Biochemist: What surface of the target does this nanobody cover?

Structural biologist: A patch of helices and adjoining loops, with both charged and nonpolar side chains, on a bacterial 4-oxalocrotonate tautomerase-like domain-containing protein. All the complexes here are models, so every outcome is a prediction rather than a measurement.

Biochemist: The target sequence is MPCLEISMPEVDRQTKEKLTDALTTVFAQTTKFGAEIFGIRFHEYKEGQSASGGNVWDGRSGRPYLHMLLYIPRINRETKQKLVARFTDAMIETVGKESWMPVIHICEHPYDNVGVEGKLLSDSYEACAKSKFYYDVGDEQA

The starting nanobody is EVQLVESGGGLVQAGGSLRLSCVASGITIADRGMAWYRQPPGNERDWVATIIRSGTYYADSVKGRFTVSRDNAKNTLYLQMNSLEPEDTATYYCWDGKHYIWGQGTLVTVSS

The predicted pose of the binder on its target:
């Protein structure tokens, strides 16, 4: 299942709800995958729980990162460009912390690297092709 | 055993409306996200709409024209399709995002 893990300073519940809606919308409309399979995990951090450039964050100064780690099946470069731009815009607009630095890493996975309900995606190729976890990795730049 | 049974498809003129139904058994749709997908003739299956507790989500091509809803008492998912276009011609499927079982679907044909 595609998943976005977000490491960020703490925000209130309402902000996380708005983020969830915005990021889920970006994912579903930018990719061929549906909103119902998209997961988000919030890994909030406080003072002392993040470091950058050799400095432990003091909770109030500097430019903490909004680190996003996207686990997703292989997608083409054009889709990656759109996702990076649109996820970044959604984060900035929703969080409203322009000094915070959005960063996204896209971690593509093959069918052999995802297990669902005790089976690899590659174990059931026909069923996976019908489930939207599978995509054609042809030689085109799709 | 989980079963999802779609119905309500048919032939309709462009500009017309249809309501699709998906009756679920073996799961409780209120506890999870539910979605509609469609497969146009000769093409891949595409996401159409999702309903979860916090709201609804739509593909750009159907936003403003289609509405997903559910009746938890009847364990039934609906797709209200308005202002239908020939490009909406497809077999429509419902799905719960967790099970790798698709039903037969329901065919919607939109004539110009």
């Amino acid at each position: 299942m595609p998943c976005l893990e977000i490491s960020m300073p703490e925000v209130d519940r309402q902000t996380k709800e708005k983020l969830t809606d915005a990021l889920t919308t970006v994912f579903a409309q930018t990719t061929k995958f549906g909103a119902e399979i998209f997961g988000i995990r919030f890994h909030e951090y406080k003072e002392g729980q993040s470091a950058s450039g050799g400095n432990v964050w003091d909770g109030r100064s500097g430019r903490p990162y909004l680190h996003m780690l996207l686990y997703i099946p292989r997608i083409n470069r054009e889709t990656k460009q759109k996702l990076v731009a649109r996820f970044t815009d959604a984060m900035i607009e929703t969080v409203g912390k322009e000094s915070w630095m959005p960063v996204i890493h896209i971690c593509e996975h093959p069918y052999d690297n995802v297990g669902v309900e005790g089976k690899l995606l590659s174990d059931s190729y026909e069923a996976c092709a019908k489930s939207k976890f599978y995509y054609d990795v042809g030689d085109e730049q799709a | 055993e989980v079963q999802l049974v779609e119905s309500g498809g048919g032939l309709v003129q462009a500009g017309g409306s249809l309501r699709l139904s998906c009756v679920a058994s073996g799961i409780t749709i209120a506890d999870r996200g539910m979605a509609w997908y469609r497969q146009p003739p000769g093409n891949e299956r595409d996401w159409v709409a999702t309903i979860i507790r916090s709201g609804t989500y739509y593909a750009d091509s159907v936003k403003g024209r289609f509405t997903v809803s559910r009746d938890n008492a009847k364990n039934t998912l609906y797709l209200q399709m308005n202002s239908l276009e020939p490009e909406d011609t497809a077999t429509y499927y419902c799905w719960d995002g967790k099970h790798y079982i698709w039903g037969q679907g329901t065919l919607v044909t939109v004539s110009s």

Numbering sequentially along each chain, how do they meet?

Structural biologist: The binder's Ala35, Tyr37 and Thr50 gather around target Glu36, while its Trp47 lies against target Ala28, Gly34 and Ala35. Binder Tyr57 reaches target Asp21, and binder Tyr58 and Asp60 hydrogen-bond to target Gln29. This design is our initial reference, and each mutant is built on and compared with the best design so far.

Biochemist: What does G97N do in CDR3?

Structural biologist: It is predicted to be harmless, with no real gain. Gly97 only grazes target Met1, Glu36 and Ile37. Asparagine rests against the latter two and hydrogen-bonds to the Glu36 backbone, but the added contact doesn't displace the reference.

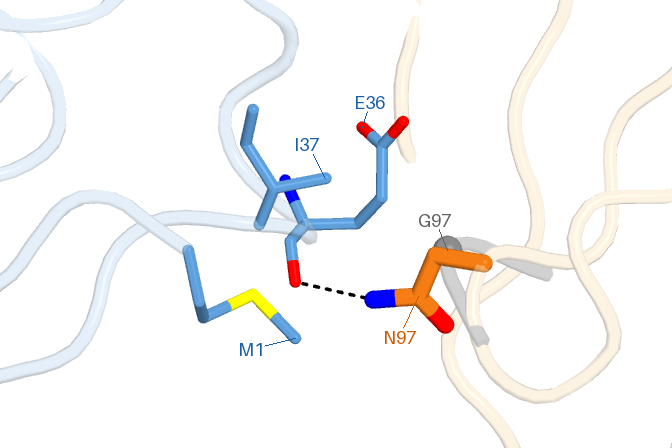
G97N near target Met1, Glu36 and Ile37, with the old residue gray, the new one orange and the target's residues blue. Throughout, dashed lines are the polar contacts of just the one model drawn; the text follows the consensus of the predictions, so the two can differ.

Biochemist: And G97V at the same position?

Structural biologist: That comes out behind in the prediction. Glycine's light contact gives way to a complex that can't be modeled reliably. Valine branches close to the backbone and has no polar group, so it may fit poorly where asparagine is tolerated.

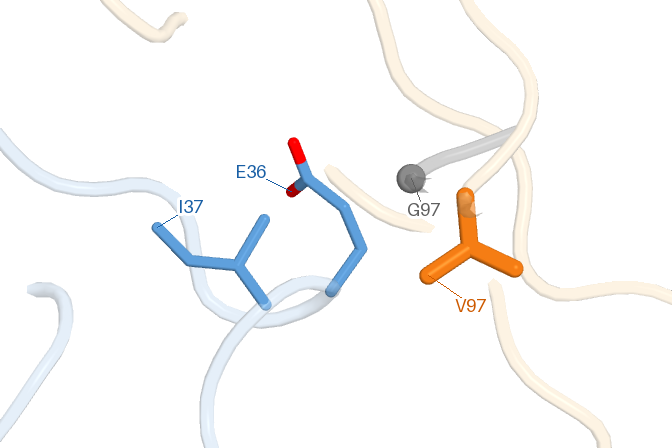
G97V beside target Glu36 and Ile37.

Biochemist: What about Y57T/Y58Q in CDR2, together with K98T in CDR3?

Structural biologist: The mutant is inferior by the score, and its placement is uncertain. In the reference, Tyr57 hydrogen-bonds to target Asp21 and covers Thr24 and Ala35, Tyr58 binds target Gln29 through its backbone, and Lys98 skims target Met1 and Glu117. Losing the reach of Tyr57 is a plausible cause, but the mutations can't be separated.

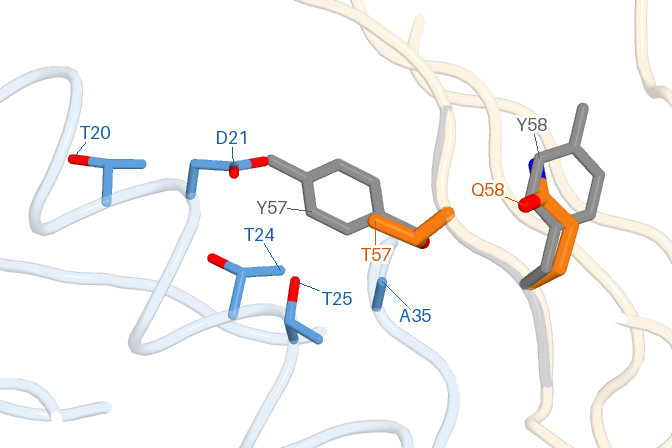
Y57T/Y58Q laid onto the reference pose, near target Asp21, Thr24, Thr25 and Ala35.

Biochemist: How does T50S fare in CDR2?

Structural biologist: It comes out level in the prediction. Serine keeps threonine's hydrogen bond to target Glu36 and adds one to the backbone of target Ala35. Binder residues 50 and 37 stop packing against Glu36, while binder Ile52 starts. The hydroxyl seems to matter more than the methyl, and the reference keeps Thr50.

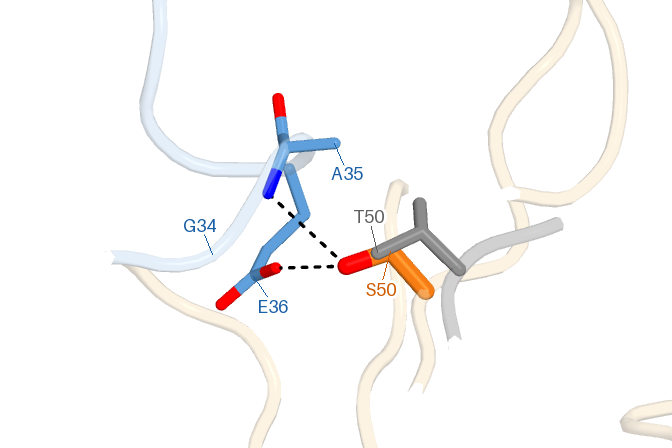
T50S beside target Gly34, Ala35 and Glu36.

Biochemist: What happens with G55K, also in CDR2?

Structural biologist: It is predicted to boost binding greatly. Gly55 has no lasting contact with the target, whereas lysine lies against target Asp21 and forms a salt bridge with it. A long, positive side chain suits this acidic spot on the helix. G55K joins the reference.

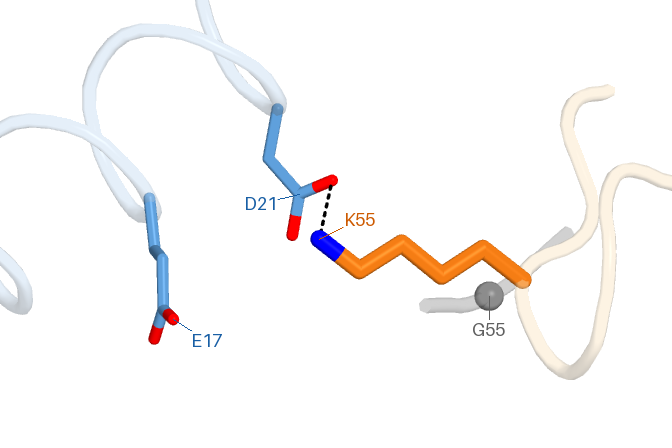
G55K with target Glu17 and Asp21.

Biochemist: Suppose G33A/M34L in CDR1 is combined with G97N.

Structural biologist: The combination is computed to be neutral. Binder residue 33 still just brushes target Glu36, residue 34 stays out of contact, and Asn97 again bonds to the Glu36 backbone. Binder Trp95 gains contact with Glu36 and binder Glu44 with target Lys132, but binder Arg45 nears the like-charged target Lys130. These shifts may offset each other, and the reference stands.

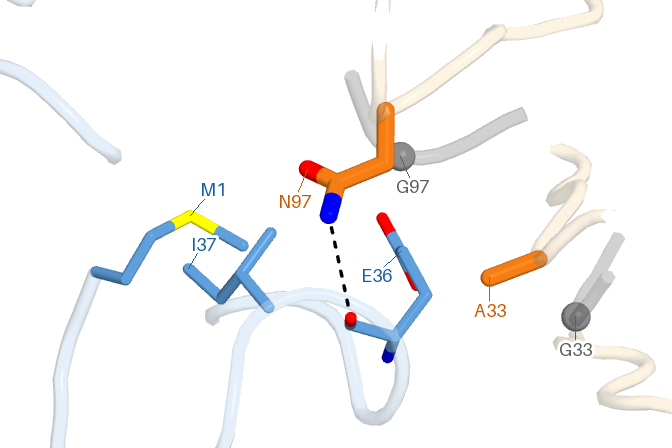
G97N and G33A near target Met1, Glu36 and Ile37.

Biochemist: What of T50D/Y57F/Y100R, spanning CDR2 and CDR3?

Structural biologist: It is predicted to be very harmful, and no dependable pose emerges. Aspartate would put a negative charge where Thr50 bonds to target Glu36. Phenylalanine lacks the hydroxyl Tyr57 offers target Asp21, and arginine brings charge to where Tyr100 meets target Leu121 and Cys128. Any of these could contribute.

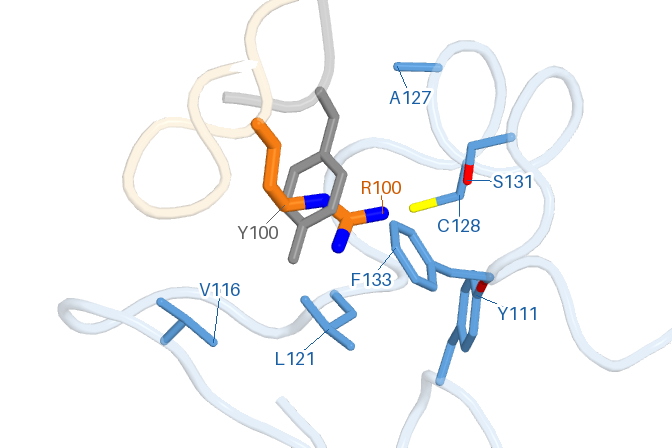
Y100R laid onto the reference pose, near target Val116, Leu121, Ala127 and Cys128.

Biochemist: And Y100M by itself?

Structural biologist: That is predicted to be harmless, though no better. Methionine keeps tyrosine's contact with target Leu121 and trades Cys128 for Ser124. A flexible nonpolar chain apparently serves as well as the ring, and the reference is unchanged.

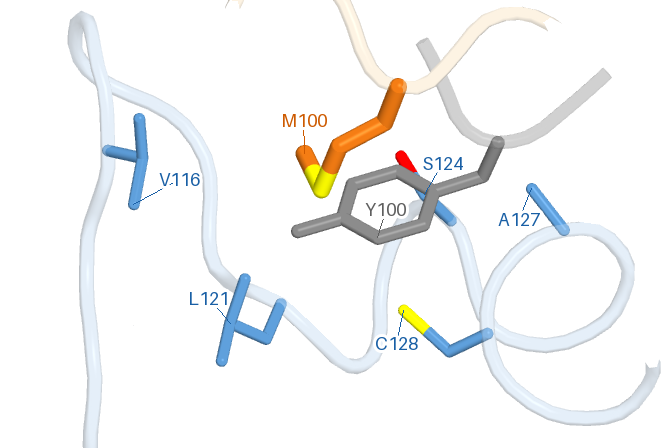
Y100M among target Leu121, Ser124, Ala127 and Cys128.

Biochemist: What does G97L/K98S/Y100G do to CDR3?

Structural biologist: It falls far behind in the prediction, without a trustworthy pose. The mutations remove the salt bridge Lys98 makes to target Glu117 in this reference, strip away Tyr100's cover of target Leu121 and Cys128, and replace Gly97 with a bulky group beside target Glu36. Their shares of the loss are unknown.

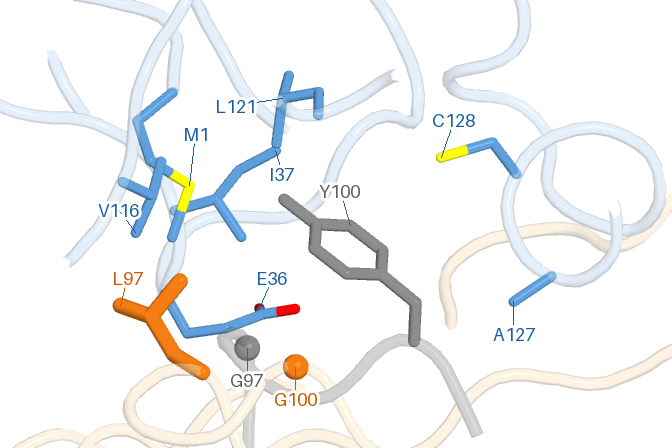
Y100G and G97L laid onto the reference pose, with target Glu36, Ile37, Leu121 and Cys128.

Biochemist: How about T56K in CDR2 with G97N/Y100M?

Structural biologist: This mutant is superior by the score and becomes the reference. Asn97 bonds to the backbone of target Glu36 and touches Ile37, while Met100 retains target Leu121. Binder Trp95 now packs against and hydrogen-bonds to Glu36, although binder Tyr37 loses its packing there and binder Arg45 approaches target Lys130.

Neither threonine nor lysine at 56 makes steady contact. The other mutations are each neutral alone, so the gain could reflect an indirect effect of Lys56 or the combination.

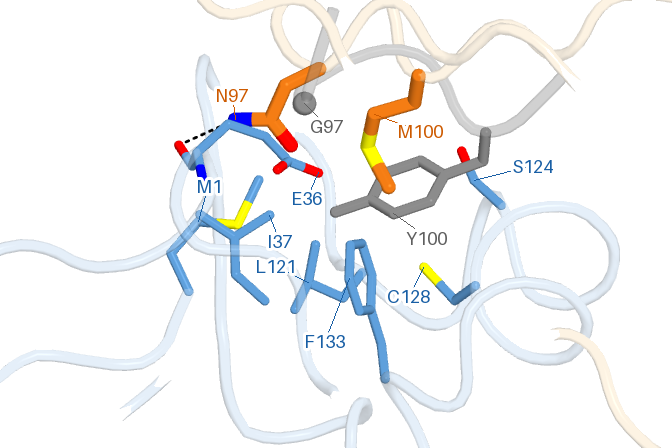
Y100M and G97N with target Glu36, Ile37, Leu121 and Ser124.

Biochemist: What is the result for I52F/Y57P in CDR2?

Structural biologist: It is computed to be strongly unfavorable. Phe52 loses isoleucine's contact with target Glu36, and Pro57 keeps target Ala35 but gives up tyrosine's contact with Thr24. Binder Tyr37 regains packing on Glu36, while binder Trp95 leaves target Ala127. Proline may also distort the loop, though neither mutation is isolated.

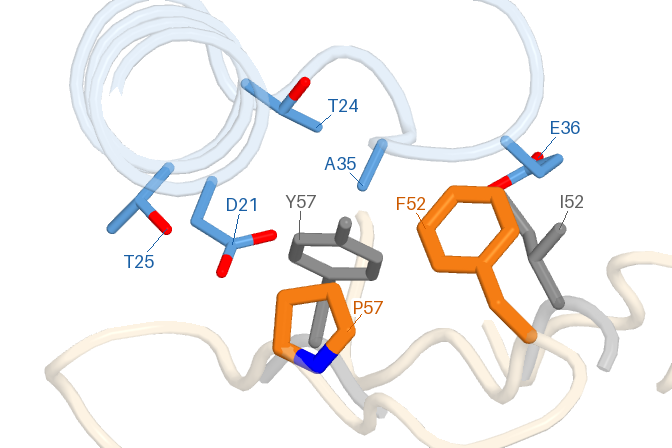
Y57P and I52F near target Asp21, Thr24, Ala35 and Glu36.

Biochemist: And I52S/R53G in the same loop?

Structural biologist: The pair comes out ahead in the prediction, and both enter the reference. Ser52 gives up isoleucine's contact with target Glu36, and residue 53 has no steady partner before or after. Binder Tyr37 packs against Glu36 again, while binder Trp95 loses target Ala127 and Asn97 loses target Ile37. These contacts don't explain the gain; smaller side chains might let the loop settle more easily.

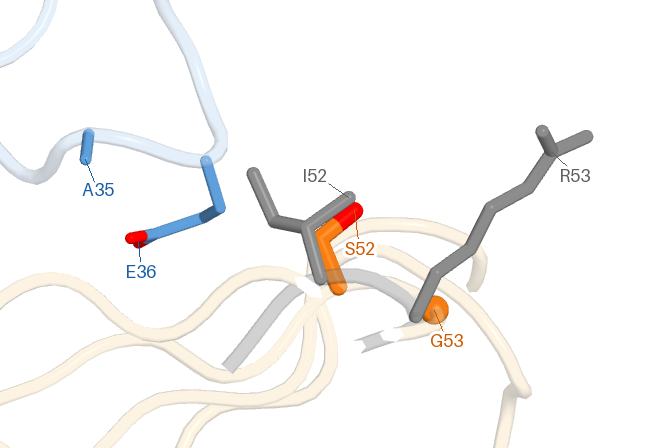
I52S/R53G near target Ala35 and Glu36.

Biochemist: What follows from K55Y/N97R?

Structural biologist: It is predicted to diminish binding sharply, and the modeled placement is unreliable. Tyrosine can't reproduce Lys55's salt bridge to target Asp21. Arginine might seem a good partner for target Glu36, but Asn97 bonds to that residue's backbone, where a much longer side chain may not fit. Either change could be responsible.

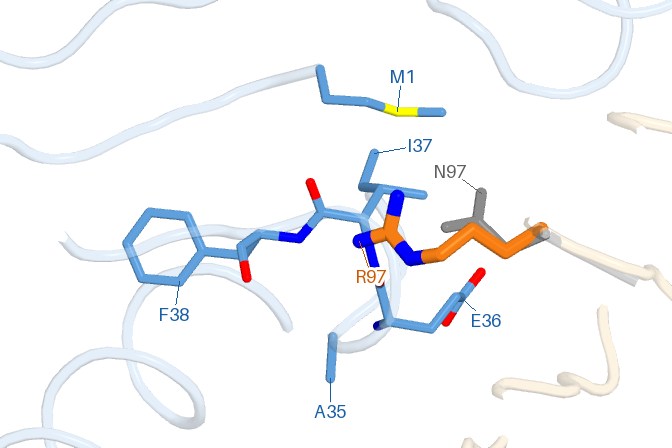
N97R laid onto the reference pose, near target Met1, Glu36, Ile37 and Phe38.

Biochemist: What about T50V with W95E, at the base of CDR3?

Structural biologist: It is far inferior by the score, with no convincing pose. Thr50 and Trp95 both hydrogen-bond to and press against target Glu36. Valine has threonine's shape without its hydroxyl, and glutamate swaps tryptophan's ring for a like charge. Together they probably leave Glu36 poorly accommodated.

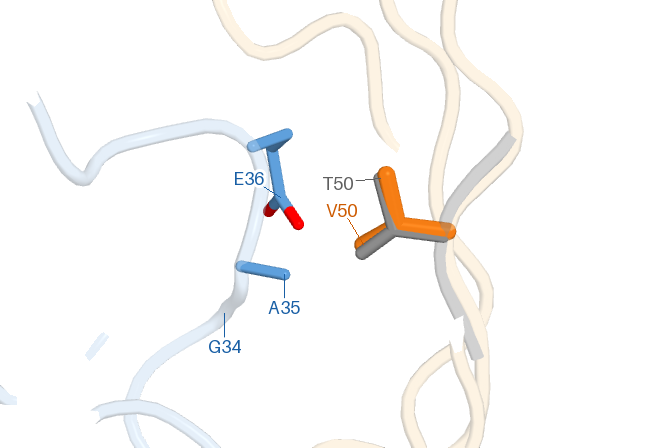
T50V laid onto the reference pose, beside target Gly34, Ala35 and Glu36.

Biochemist: How does G33A do alone?

Structural biologist: It is computed to be unfavorable. Glycine scarcely reaches target Glu36, and alanine makes firmer contact, so more contact needn't help. The methyl may crowd this arrangement, but G33A was part of a neutral combination earlier, so any such cost seems to depend on context.

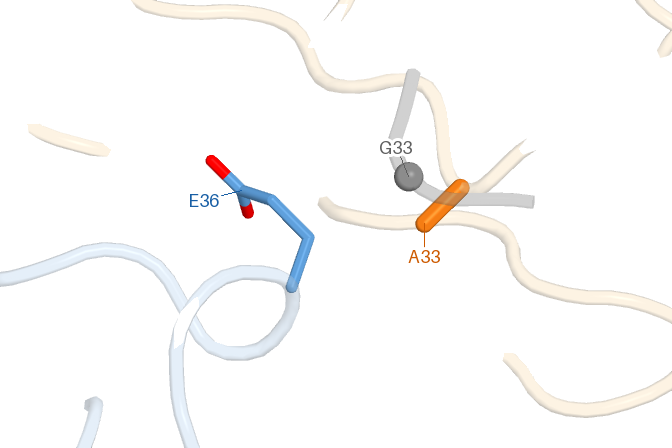
G33A beside target Glu36.

Biochemist: And Y57N?

Structural biologist: That is predicted to be harmful. Asparagine still touches target Ala35 but loses tyrosine's hydrogen bond to Asp21 and its contact with Thr24. Binder Trp47 also slips off target Ala35. A short polar side chain apparently can't span this surface as tyrosine does.

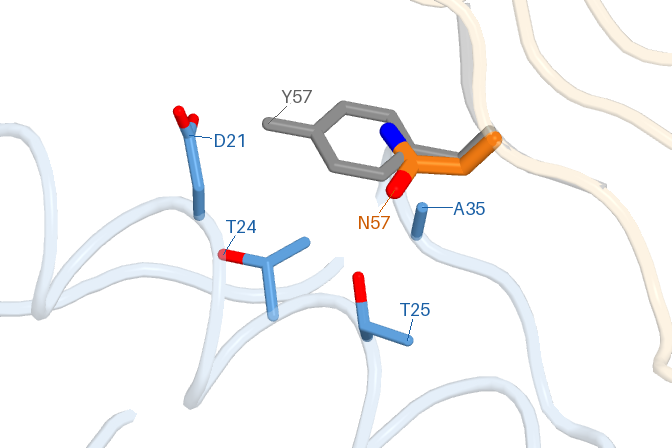
Y57N with target Asp21, Thr24, Thr25 and Ala35.

Biochemist: What does T50F/N97W give?

Structural biologist: It comes out far behind in the prediction, and its position on the target is unresolved. Thr50 bonds to target Glu36 and Asn97 to that residue's backbone. Large aromatic rings at both sites would probably crowd Glu36 and disrupt those bonds, though their separate effects are unknown.

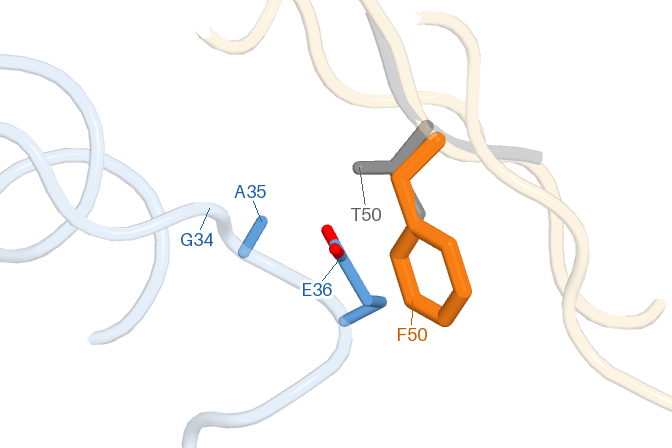
T50F laid onto the reference pose, near target Gly34, Ala35 and Glu36.

Biochemist: Which design is best overall?

Structural biologist: The one carrying I52S/R53G/G55K/T56K/G97N/Y100M. It is far superior to the start by the score, although confidence in its modeled interface is only moderate. Its sequence is EVQLVESGGGLVQAGGSLRLSCVASGITIADRGMAWYRQPPGNERDWVATISGSKKYYADSVKGRFTVSRDNAKNTLYLQMNSLEPEDTATYYCWDNKHMIWGQGTLVTVSS

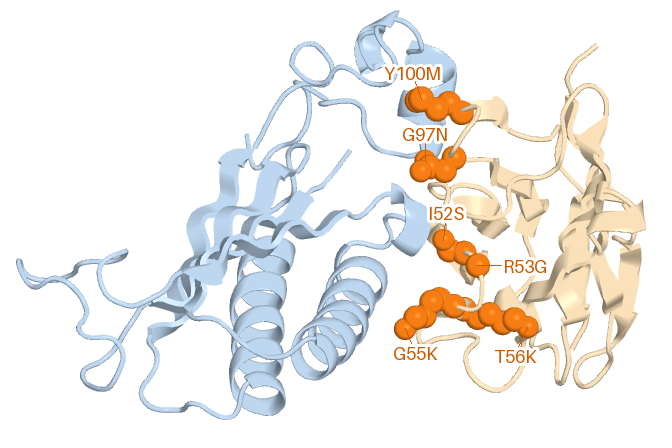
The whole final complex, with the target pale blue, the binder pale orange and the side chains that differ from the start as orange spheres.

Biochemist: So what does this target want from a binder?

Structural biologist: The predictions favor surrounding target Glu36 with uncharged hydrogen-bonding groups: binder Tyr37, Trp95 and a small hydroxyl side chain at 50, with asparagine or glycine at 97. At target Asp21 they favor lysine at binder position 55, the clearest single gain, and tyrosine at 57, which also covers target Thr24 and Ala35.

The framework supplies much of the rest, though these positions aren't varied. Binder Trp47 lies across target Ala28 and Phe33 to Ala35, Asp60 bonds to target Gln29, Glu44 and Asp46 pair with target Lys132, and Trp102 meets target Ala127, Lys130 and Ser131. Binder position 100 accepts tyrosine or methionine, and small residues at 52 and 53 are favored as a pair.

The predictions argue against valine at binder position 97, a short side chain at 57 and, in the final design, alanine at 33. With less certainty, since the evidence comes from combined mutations, they also disfavor acidic or bulky replacements around target Glu36 and giving up the positive charge facing target Asp21.